Researcher: This site mixes greasy and charged side chains on helices bordered by loops, so a binder has to cover hydrophobic surface without stranding polar groups. The target is a YbjN domain-containing protein from Burkholderia sp. Bp8963.

Target sequence: MRKMRSIDEATAPDPESVIATLDELVTSLGWRLHAFNRDDESVGLVSLGHDPFFEQIIWIYDTKRALVRCLLVGRERIPANREAIIFELCARINDGLIFGCAEYSFSDCALVFRDTAPVGAGNLKEILTDLSGRVLNLGARYRPVIAAALAGSSAIEAMTYENSSEGNGAPEAR

Starting nanobody, numbered sequentially: QVQLQESGGGLVQPGGSLRLSCAASGTFIMFNDMGWYRQAPGKERELVASIDSRGNTNYAESVEGRFTISRDNVKNTLYLQMNSLKPEDTAMYYCRDDTLRSWGQGTQVTVSS

Predicted complex (target, then binder):
Amino acid sequence: MRKMRSIDEATAPDPESVIATLDELVTSLGWRLHAFNRDDESVGLVSLGHDPFFEQIIWIYDTKRALVRCLLVGRERIPANREAIIFELCARINDGLIFGCAEYSFSDCALVFRDTAPVGAGNLKEILTDLSGRVLNLGARYRPVIAAALAGSSAIEAMTYENSSEGNGAPEAR
Amino acid sequence: QVQLQESGGGLVQPGGSLRLSCAASGTFIMFNDMGWYRQAPGKERELVASIDSRGNTNYAESVEGRFTISRDNVKNTLYLQMNSLKPEDTAMYYCRDDTLRSWGQGTQVTVSS
């Protein structure tokens, strides 16, 4: 009698499906997708920045674990005398998050927004769209905060520049 | 910085049509829940129409069948097509990104003879 395949063995999408799904997504935004790494265990994909504050968005598909990481990488390298403010910003941003995180990349000297999604079950297009949207929204929400800190504000002052804070004023545009 | 810029308002006679636009920058509206709200003088702001990140739409009963919300992801622009306008549609109309909780500055729609 033939053994039923386990979910883990059957559920990892092939890399071409992930690539095609992300290509459709980035094309709908007017962007281009490029591969930068591919081996037996992973595929790295990038779309180059169309944003003055973020250099690129990266997806890393871990084929063995059926996980996709999405990273939005800051454009400017953080000078050493600003690192402490950025470390504090990461902590303050992360304190308010349900999904995703703000990270500091020591190798790139850059602030990064990251989230991760399993892709082994469910609708691949919906999962990757939601993942990418969550990461891009972190960038949109906190871009003014990062800009203020890089311009010399303290972390506490910089956090007051968060987009989407309904408590900051009457229903005027931010 | 997230910015929402409305346009397309104006003075129109009853039964006329207008198309409102909301150009977004600093965010990508295809991932977000978006809405049009309106506020008449002396009244509370109310939801007119919404579209979620999956494209599902919802309308206030007072405008259903007359108004259509839509978006263009490449232009990053939200629309409200308003047909068969009535004097009670007179209000300031606001675009909102409901996911980021960000408002536009509004565009005035006035329906009068």
């Amino acid at each position: 009698m033939r053994k039923m395949r386990s979910i883990d063995e059957a559920t990892a999408p092939d890399p071409e499906s992930v690539i095609a799904t992300l290509d459709e997504l980035v094309t709908s935004l007017g962007w281009r997708l490029h591969a930068f790494n591919r081996d037996d265990e992973s595929v790295g994909l990038v779309s180059l920045g169309h944003d003055p504050f973020f250099e690129q968005i990266i997806w890393i598909y871990d084929t063995k674990r059926a996980l996709v990481r999405c990273l939005l990488v800051g454009r400017e390298r953080i000078p050493a005398n600003r690192e402490a403010i950025i470390f504090e910003l990461c902590a303050r941003i992360n304190d308010g998050l349900i999904f995703g995180c703000a990270e500091y990349s020591f190798s790139d000297c850059a602030l990064v927004f990251r989230d991760t999604a399993p892709v082994g079950a469910g609708n691949l297009k919906e999962i990757l769209t939601d993942l990418s949207g969550r990461v891009l929204n972190l960038g949109a929400r906190y871009r003014p905060v990062i800009a203020a800190a890089l311009a010399g504000s303290s972390a506490i002052e910089a956090m007051t520049y968060e987009n989407s804070s309904e408590g900051n004023g009457a229903p005027e545009a931010r | 910085q997230v910015q929402l810029q409305e346009s397309g308002g104006g003075l129109v006679q009853p039964g006329g049509s207008l198309r409102l636009s909301c150009a977004a920058s600093g965010t990508f509206i295809m991932f977000n829940d978006m809405g049009w709200y309106r506020q008449a003088p002396g009244k509370e702001r109310e939801l007119v129409a919404s579209i979620d990140s999956r494209g599902n739409t919802n309308y206030a009963e007072s405008v259903e069948g007359r108004f259509t919300i839509s978006r263009d992801n490449v232009k990053n622009t939200l629309y409200l097509q308003m047909n068969s306008l009535k004097p009670e549609d007179t209000a300031m109309y606001y675009c909102r990104d409901d996911t980021l909780r960000s408002w536009g500055q509004g565009t005035q729609v006035t329906v009068s003879s």

Modeller: Every structure and binding change here is computed, not measured. Initially, the binder's CDR1 residues Phe28, Met30 and Phe31 gather around target Leu29. Binder Asn32 and Leu100 meet target Asn137, and binder Arg54 pairs with target Asp130. Each candidate mutates the parent, the best nanobody so far.

Researcher: Characterise the effect of Met30→Ser/Thr99→Ser on binding.

Modeller: Very unfavourable: predicted binding suffers badly, and no reliable pose emerges. Met30 packs against target Leu29, while Thr99 only grazes target Asn137. Serine is probably too short and polar to replace methionine, though the mutations aren't separated.

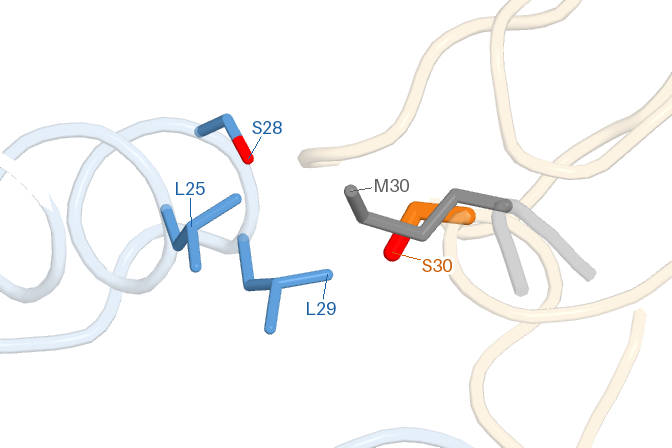
Met30→Ser beside target Leu25, Ser28 and Leu29, with the old side chain gray, the new orange and the target's residues blue. Each close-up shows one of several predicted models, with close polar atoms joined by dashes; a bond that most other predictions lack is treated as absent in the text.

Researcher: What verdict would you give Met30→Leu/Leu100→His?

Modeller: Unfavourable; predicted binding goes down. Leu30 still touches target Leu29, but binder Phe28 and Phe31 lose it. His100 trades packing on target Asn137 for a backbone hydrogen bond with target Gly167, which apparently doesn't compensate.

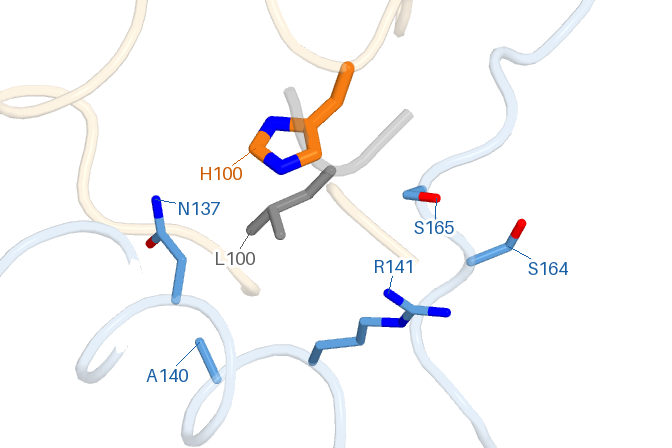
Leu100→His near target Asn137, Ala140 and Arg141.

Researcher: If we make Met30→Gln/Ser102→Asp, do we lose affinity?

Modeller: Yes, predicted affinity falls sharply, with no dependable pose. Ser102 has no steady contact to lose, so I suspect glutamine, which has roughly methionine's length but offers target Leu29 a polar amide.

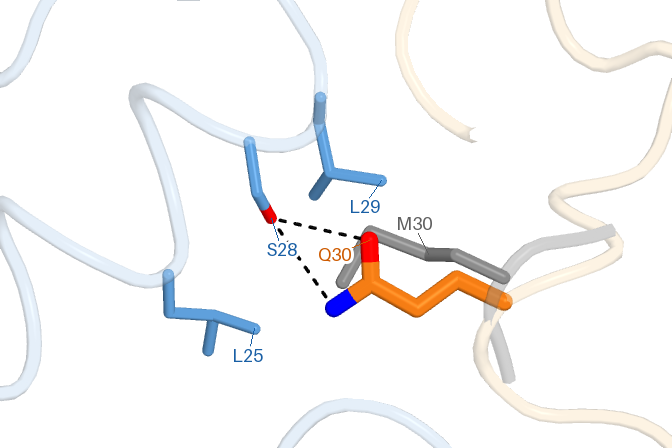
Met30→Gln near target Leu25, Ser28 and Leu29.

Researcher: Does Met30→Thr/Arg54→Asn improve or worsen binding?

Modeller: It worsens greatly in the prediction, and the placement becomes uncertain. Threonine has less reach toward target Leu29, and neutral asparagine cannot form the salt bridge to target Asp130. Either could matter.

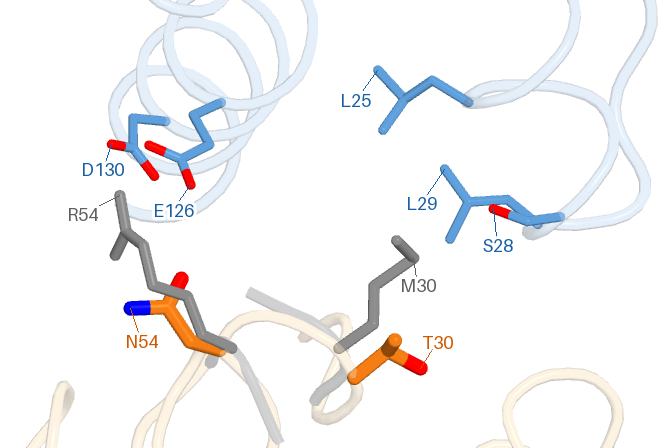
Met30→Thr/Arg54→Asn on the parent's pose, near target Leu29, Glu126 and Asp130.

Researcher: Tag Arg54→Lys/Ser102→Lys as better, worse or a tie.

Modeller: Worse, as modelled. Lys54 loses the bridge to target Asp130 and merely brushes target Glu126, while position 102 still makes no lasting contact. Charge alone seems insufficient; arginine's longer reach and broad guanidinium may matter.

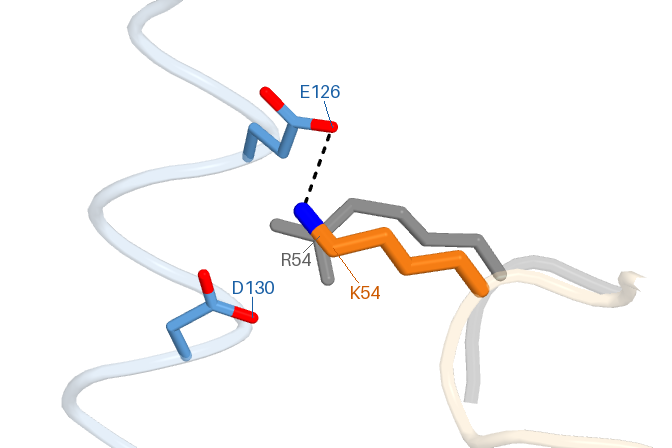
Arg54→Lys beside target Glu126 and Asp130.

Researcher: What is the expected affinity change for Phe31→His/Arg54→Val?

Modeller: A large predicted decrease, without a credible pose. Phe31 lies against target Leu25, Leu29, Thr129, Gly133 and Leu136, a mostly nonpolar patch that should suit histidine poorly. Valine also removes the salt bridge, so the cause is ambiguous.

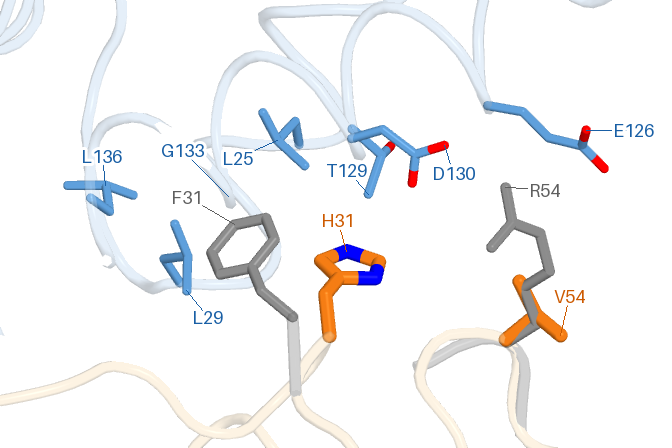
Phe31→His/Arg54→Val on the parent's pose, near target Leu25, Leu29, Asp130 and Leu136.

Researcher: How would you characterise Gly26→Tyr/Phe31→Met?

Modeller: Unfavourable: computed binding suffers. Tyr26 loses glycine's backbone hydrogen bond to target Arg143. Met31 keeps much of the patch and adds target Ser132, but misses Leu136. Binder Phe28 also shifts from target Leu29 and Trp31 toward Asn137, suggesting that the loop sits differently.

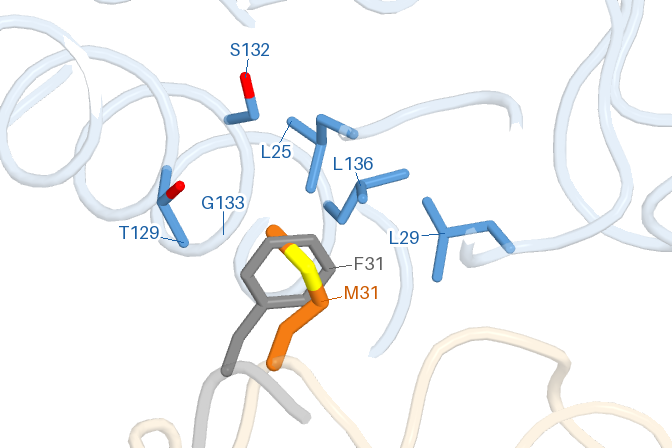
Phe31→Met among target Leu25, Leu29, Ser132 and Leu136.

Researcher: Your verdict on Phe28→Leu/Leu100→Phe?

Modeller: Favourable; predicted binding goes up, and this becomes the parent. Leu100 packs only on target Asn137, whereas Phe100 also covers Ala140, Arg141 and Asn163. Leu28 keeps target Trp31 and Leu136 but gives up Leu29, and binder Met30 gains target Leu25. The ring's wider coverage is a plausible cause, though neither mutation appears alone.

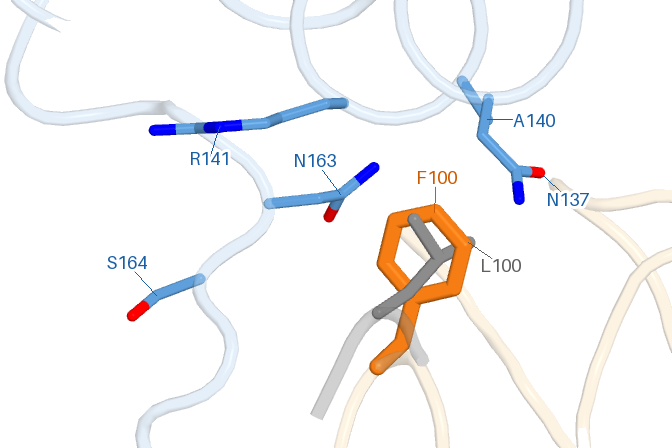
Leu100→Phe among target Asn137, Ala140, Arg141 and Asn163.

Researcher: Does Phe31→Asp/Arg101→Ala cost us affinity?

Modeller: Yes, predicted affinity falls steeply, and no trustworthy pose remains. Aspartate would put a charge among the target leucines that Phe31 covers, where shedding water is costly. Alanine also removes the arginine side chain that packs on target Ser165 and hydrogen-bonds to its backbone.

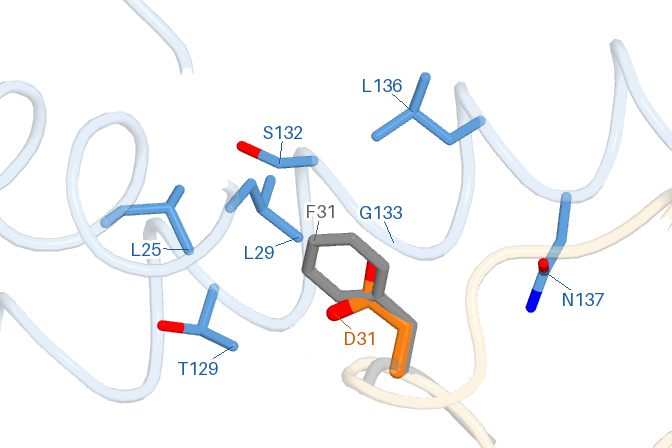
Phe31→Asp on the parent's pose, near target Leu25, Leu29 and Leu136.

Researcher: Can you tell me whether Met30→Glu/Arg54→Lys improves or worsens binding?

Modeller: It worsens predicted binding severely, leaving the pose unresolved. Glutamate would bring charge to target Leu25 and Leu29, and Arg54 bridges to target Glu126 in this parent. The earlier Lys54 candidate keeps a pose, which casts more suspicion on Glu30.

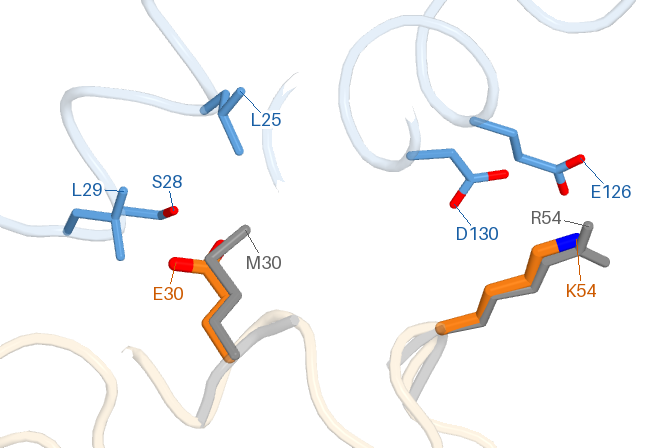
Met30→Glu/Arg54→Lys on the parent's pose, near target Leu25, Leu29 and Glu126.

Researcher: Better, worse or tie for Leu28→Met/Phe31→Met?

Modeller: Much worse by prediction, with no convincing pose. Leu28 rests on target Trp31 and Leu136, and Phe31 on the adjoining patch. Both replacements are hydrophobic but more flexible, so shape probably matters as well as greasiness.

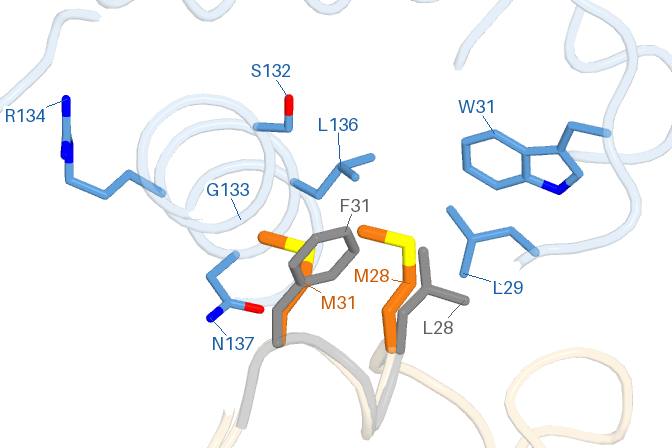
Leu28→Met/Phe31→Met on the parent's pose, near target Leu29, Trp31 and Leu136.

Researcher: What affinity change do you expect from Gly26→Asp/Thr27→His?

Modeller: A predicted increase, so this is the new parent. Gly26 only skims target Ala140 and Arg143 in the previous parent; Asp26 makes a backbone hydrogen bond to Arg143. Nearby positive charge may suit aspartate, although no salt bridge appears. His27, like threonine, scarcely touches the target, while binder Leu28 gains target Leu29. Credit can't be divided between the mutations.

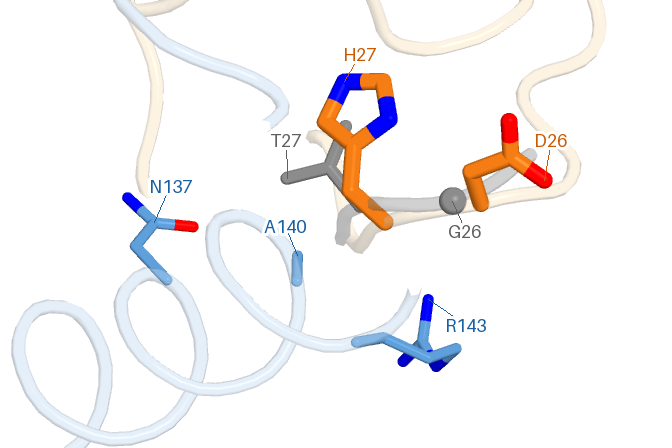
Gly26→Asp/Thr27→His near target Asn137, Ala140 and Arg143.

Researcher: Characterise the effect of Leu28→Glu/Phe31→Ile.

Modeller: Strongly unfavourable: modelled binding suffers and the pose is unreliable. Glutamate would put a charge against target Leu29, Trp31 and Leu136. Isoleucine stays nonpolar, but may not span the surface that Phe31 covers.

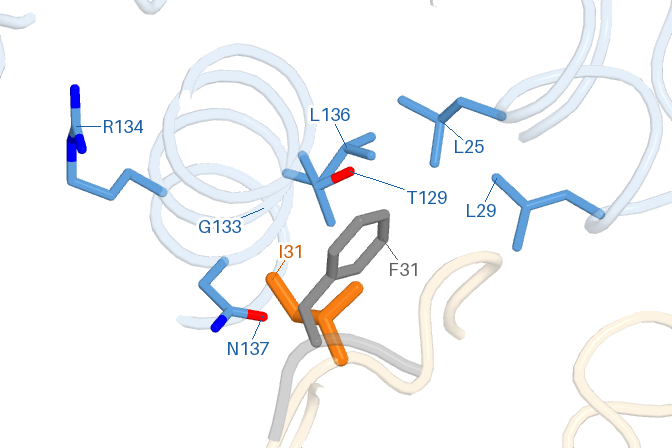
Phe31→Ile on the parent's pose, near target Leu25, Leu29 and Leu136.

Researcher: What is the verdict on Asp26→Phe/Asn32→Tyr?

Modeller: Unfavourable; predicted binding goes far down, with no settled pose. The parent residues hydrogen-bond to target Arg143 and Asn137, respectively. Bulky rings may crowd these polar contacts, but that is inference.

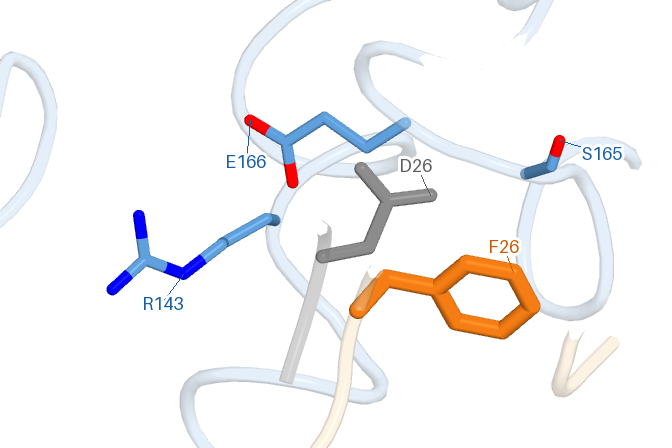
Asp26→Phe near target Arg143, Ser165 and Glu166.

Researcher: With Arg54→Tyr/Phe100→Trp, do we lose affinity?

Modeller: No, predicted affinity is about the same, and the parent stays. Tyr54 replaces salt bridges to target Glu126 and Asp130 with packing on both and a hydrogen bond to Asp130. Trp100 keeps phenylalanine's contacts, adds target Ala140 and Ser164, and hydrogen-bonds to Asn137 and, backbone to backbone, Gly167. However, binder Leu28 leaves target Leu29, and binder Arg101 leaves target Ser165. Gains and losses may cancel.

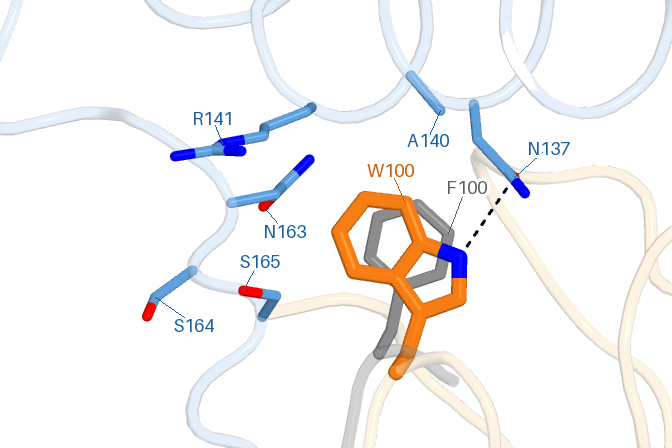
Phe100→Trp among target Asn137, Ala140, Arg141, Asn163 and Ser164.

Researcher: Does Asn56→Asp/Arg101→Gly improve binding or worsen it?

Modeller: It worsens in the model. Gly101 exchanges arginine's packing on target Ser165 for a backbone hydrogen bond to it, and position 56 holds no steady contact either way. Lost packing or a floppier CDR3 could be responsible; the contacts don't settle it.

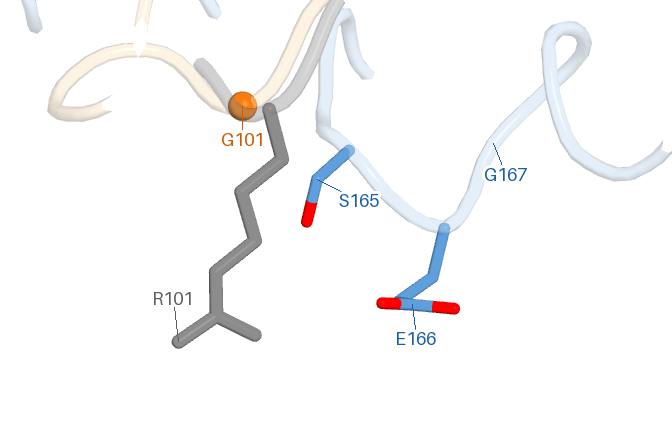
Arg101→Gly beside target Ser165, Glu166 and Gly167.

Researcher: Which tag fits Asp26→Arg/Phe100→Thr: better, worse or tie?

Modeller: Worse, computationally. Arg26 packs on target Pro144 but loses the hydrogen bond to target Arg143, whose charge may repel it. Thr100 holds none of phenylalanine's contacts with target Asn137, Arg141 and Asn163, presumably for lack of size. Binder Leu28 also slips off target Leu29.

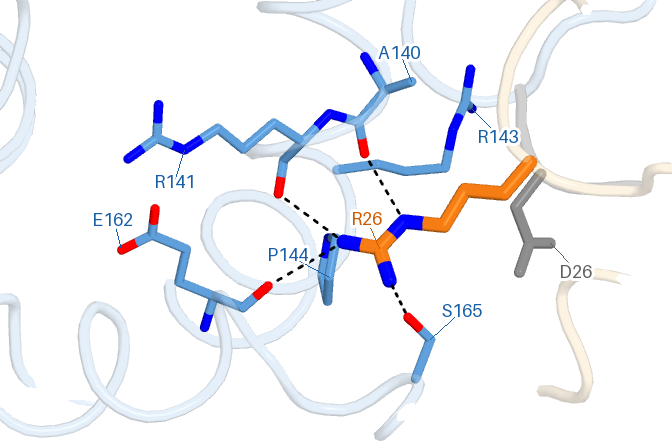
Asp26→Arg near target Arg141, Arg143 and Pro144.

Researcher: What is the expected affinity change for Leu28→Met/Arg54→Tyr?

Modeller: A predicted decrease. Met28 only grazes target Leu29 and Trp31 and loses Leu136, all of which leucine packs against. Tyr54 again trades the salt bridges for packing and a hydrogen bond. The earlier tie with Tyr54 points toward methionine as the problem, although Trp100 could have masked a cost there.

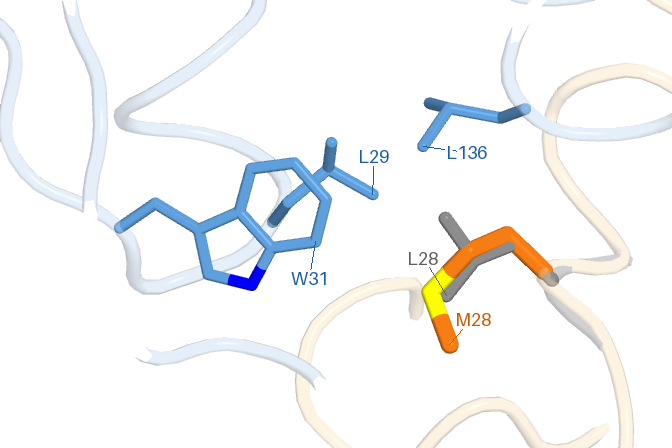
Leu28→Met beside target Leu29, Trp31 and Leu136.

Researcher: Which design comes out best overall?

Modeller: The one carrying Gly26→Asp/Thr27→His/Phe28→Leu/Leu100→Phe. It is predicted to bind better than the start, with moderate confidence in its interface.

Its sequence: QVQLQESGGGLVQPGGSLRLSCAASDHLIMFNDMGWYRQAPGKERELVASIDSRGNTNYAESVEGRFTISRDNVKNTLYLQMNSLKPEDTAMYYCRDDTFRSWGQGTQVTVSS

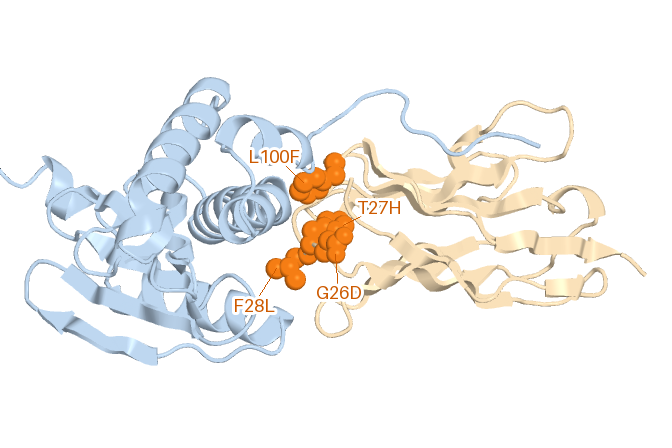
The final complex, with the target pale blue, the binder pale orange and side chains that differ from the start as orange spheres.

Researcher: So what does this target want from a binder?

Modeller: The predictions favour a closely fitted hydrophobic CDR1, with binder Leu28, Met30 and Phe31 covering target Leu25, Leu29, Trp31 and Leu136. They also favour a large aromatic at binder position 100, lying across target Asn137, Arg141 and Asn163.

Around that core, they favour binder Asp26 by target Arg143, binder Asn32 bonded to target Asn137, and binder Arg101 against target Ser165. Binder position 54 suits arginine for reaching target Glu126 and Asp130, though tyrosine ties when paired with Trp100.

They argue against polar or charged residues at binder positions 28, 30 and 31, methionine at 28 or 31, bulky residues at 26, lysine at 54 and a small side chain at 100. Because the mutations come in pairs, each single-position preference remains an inference.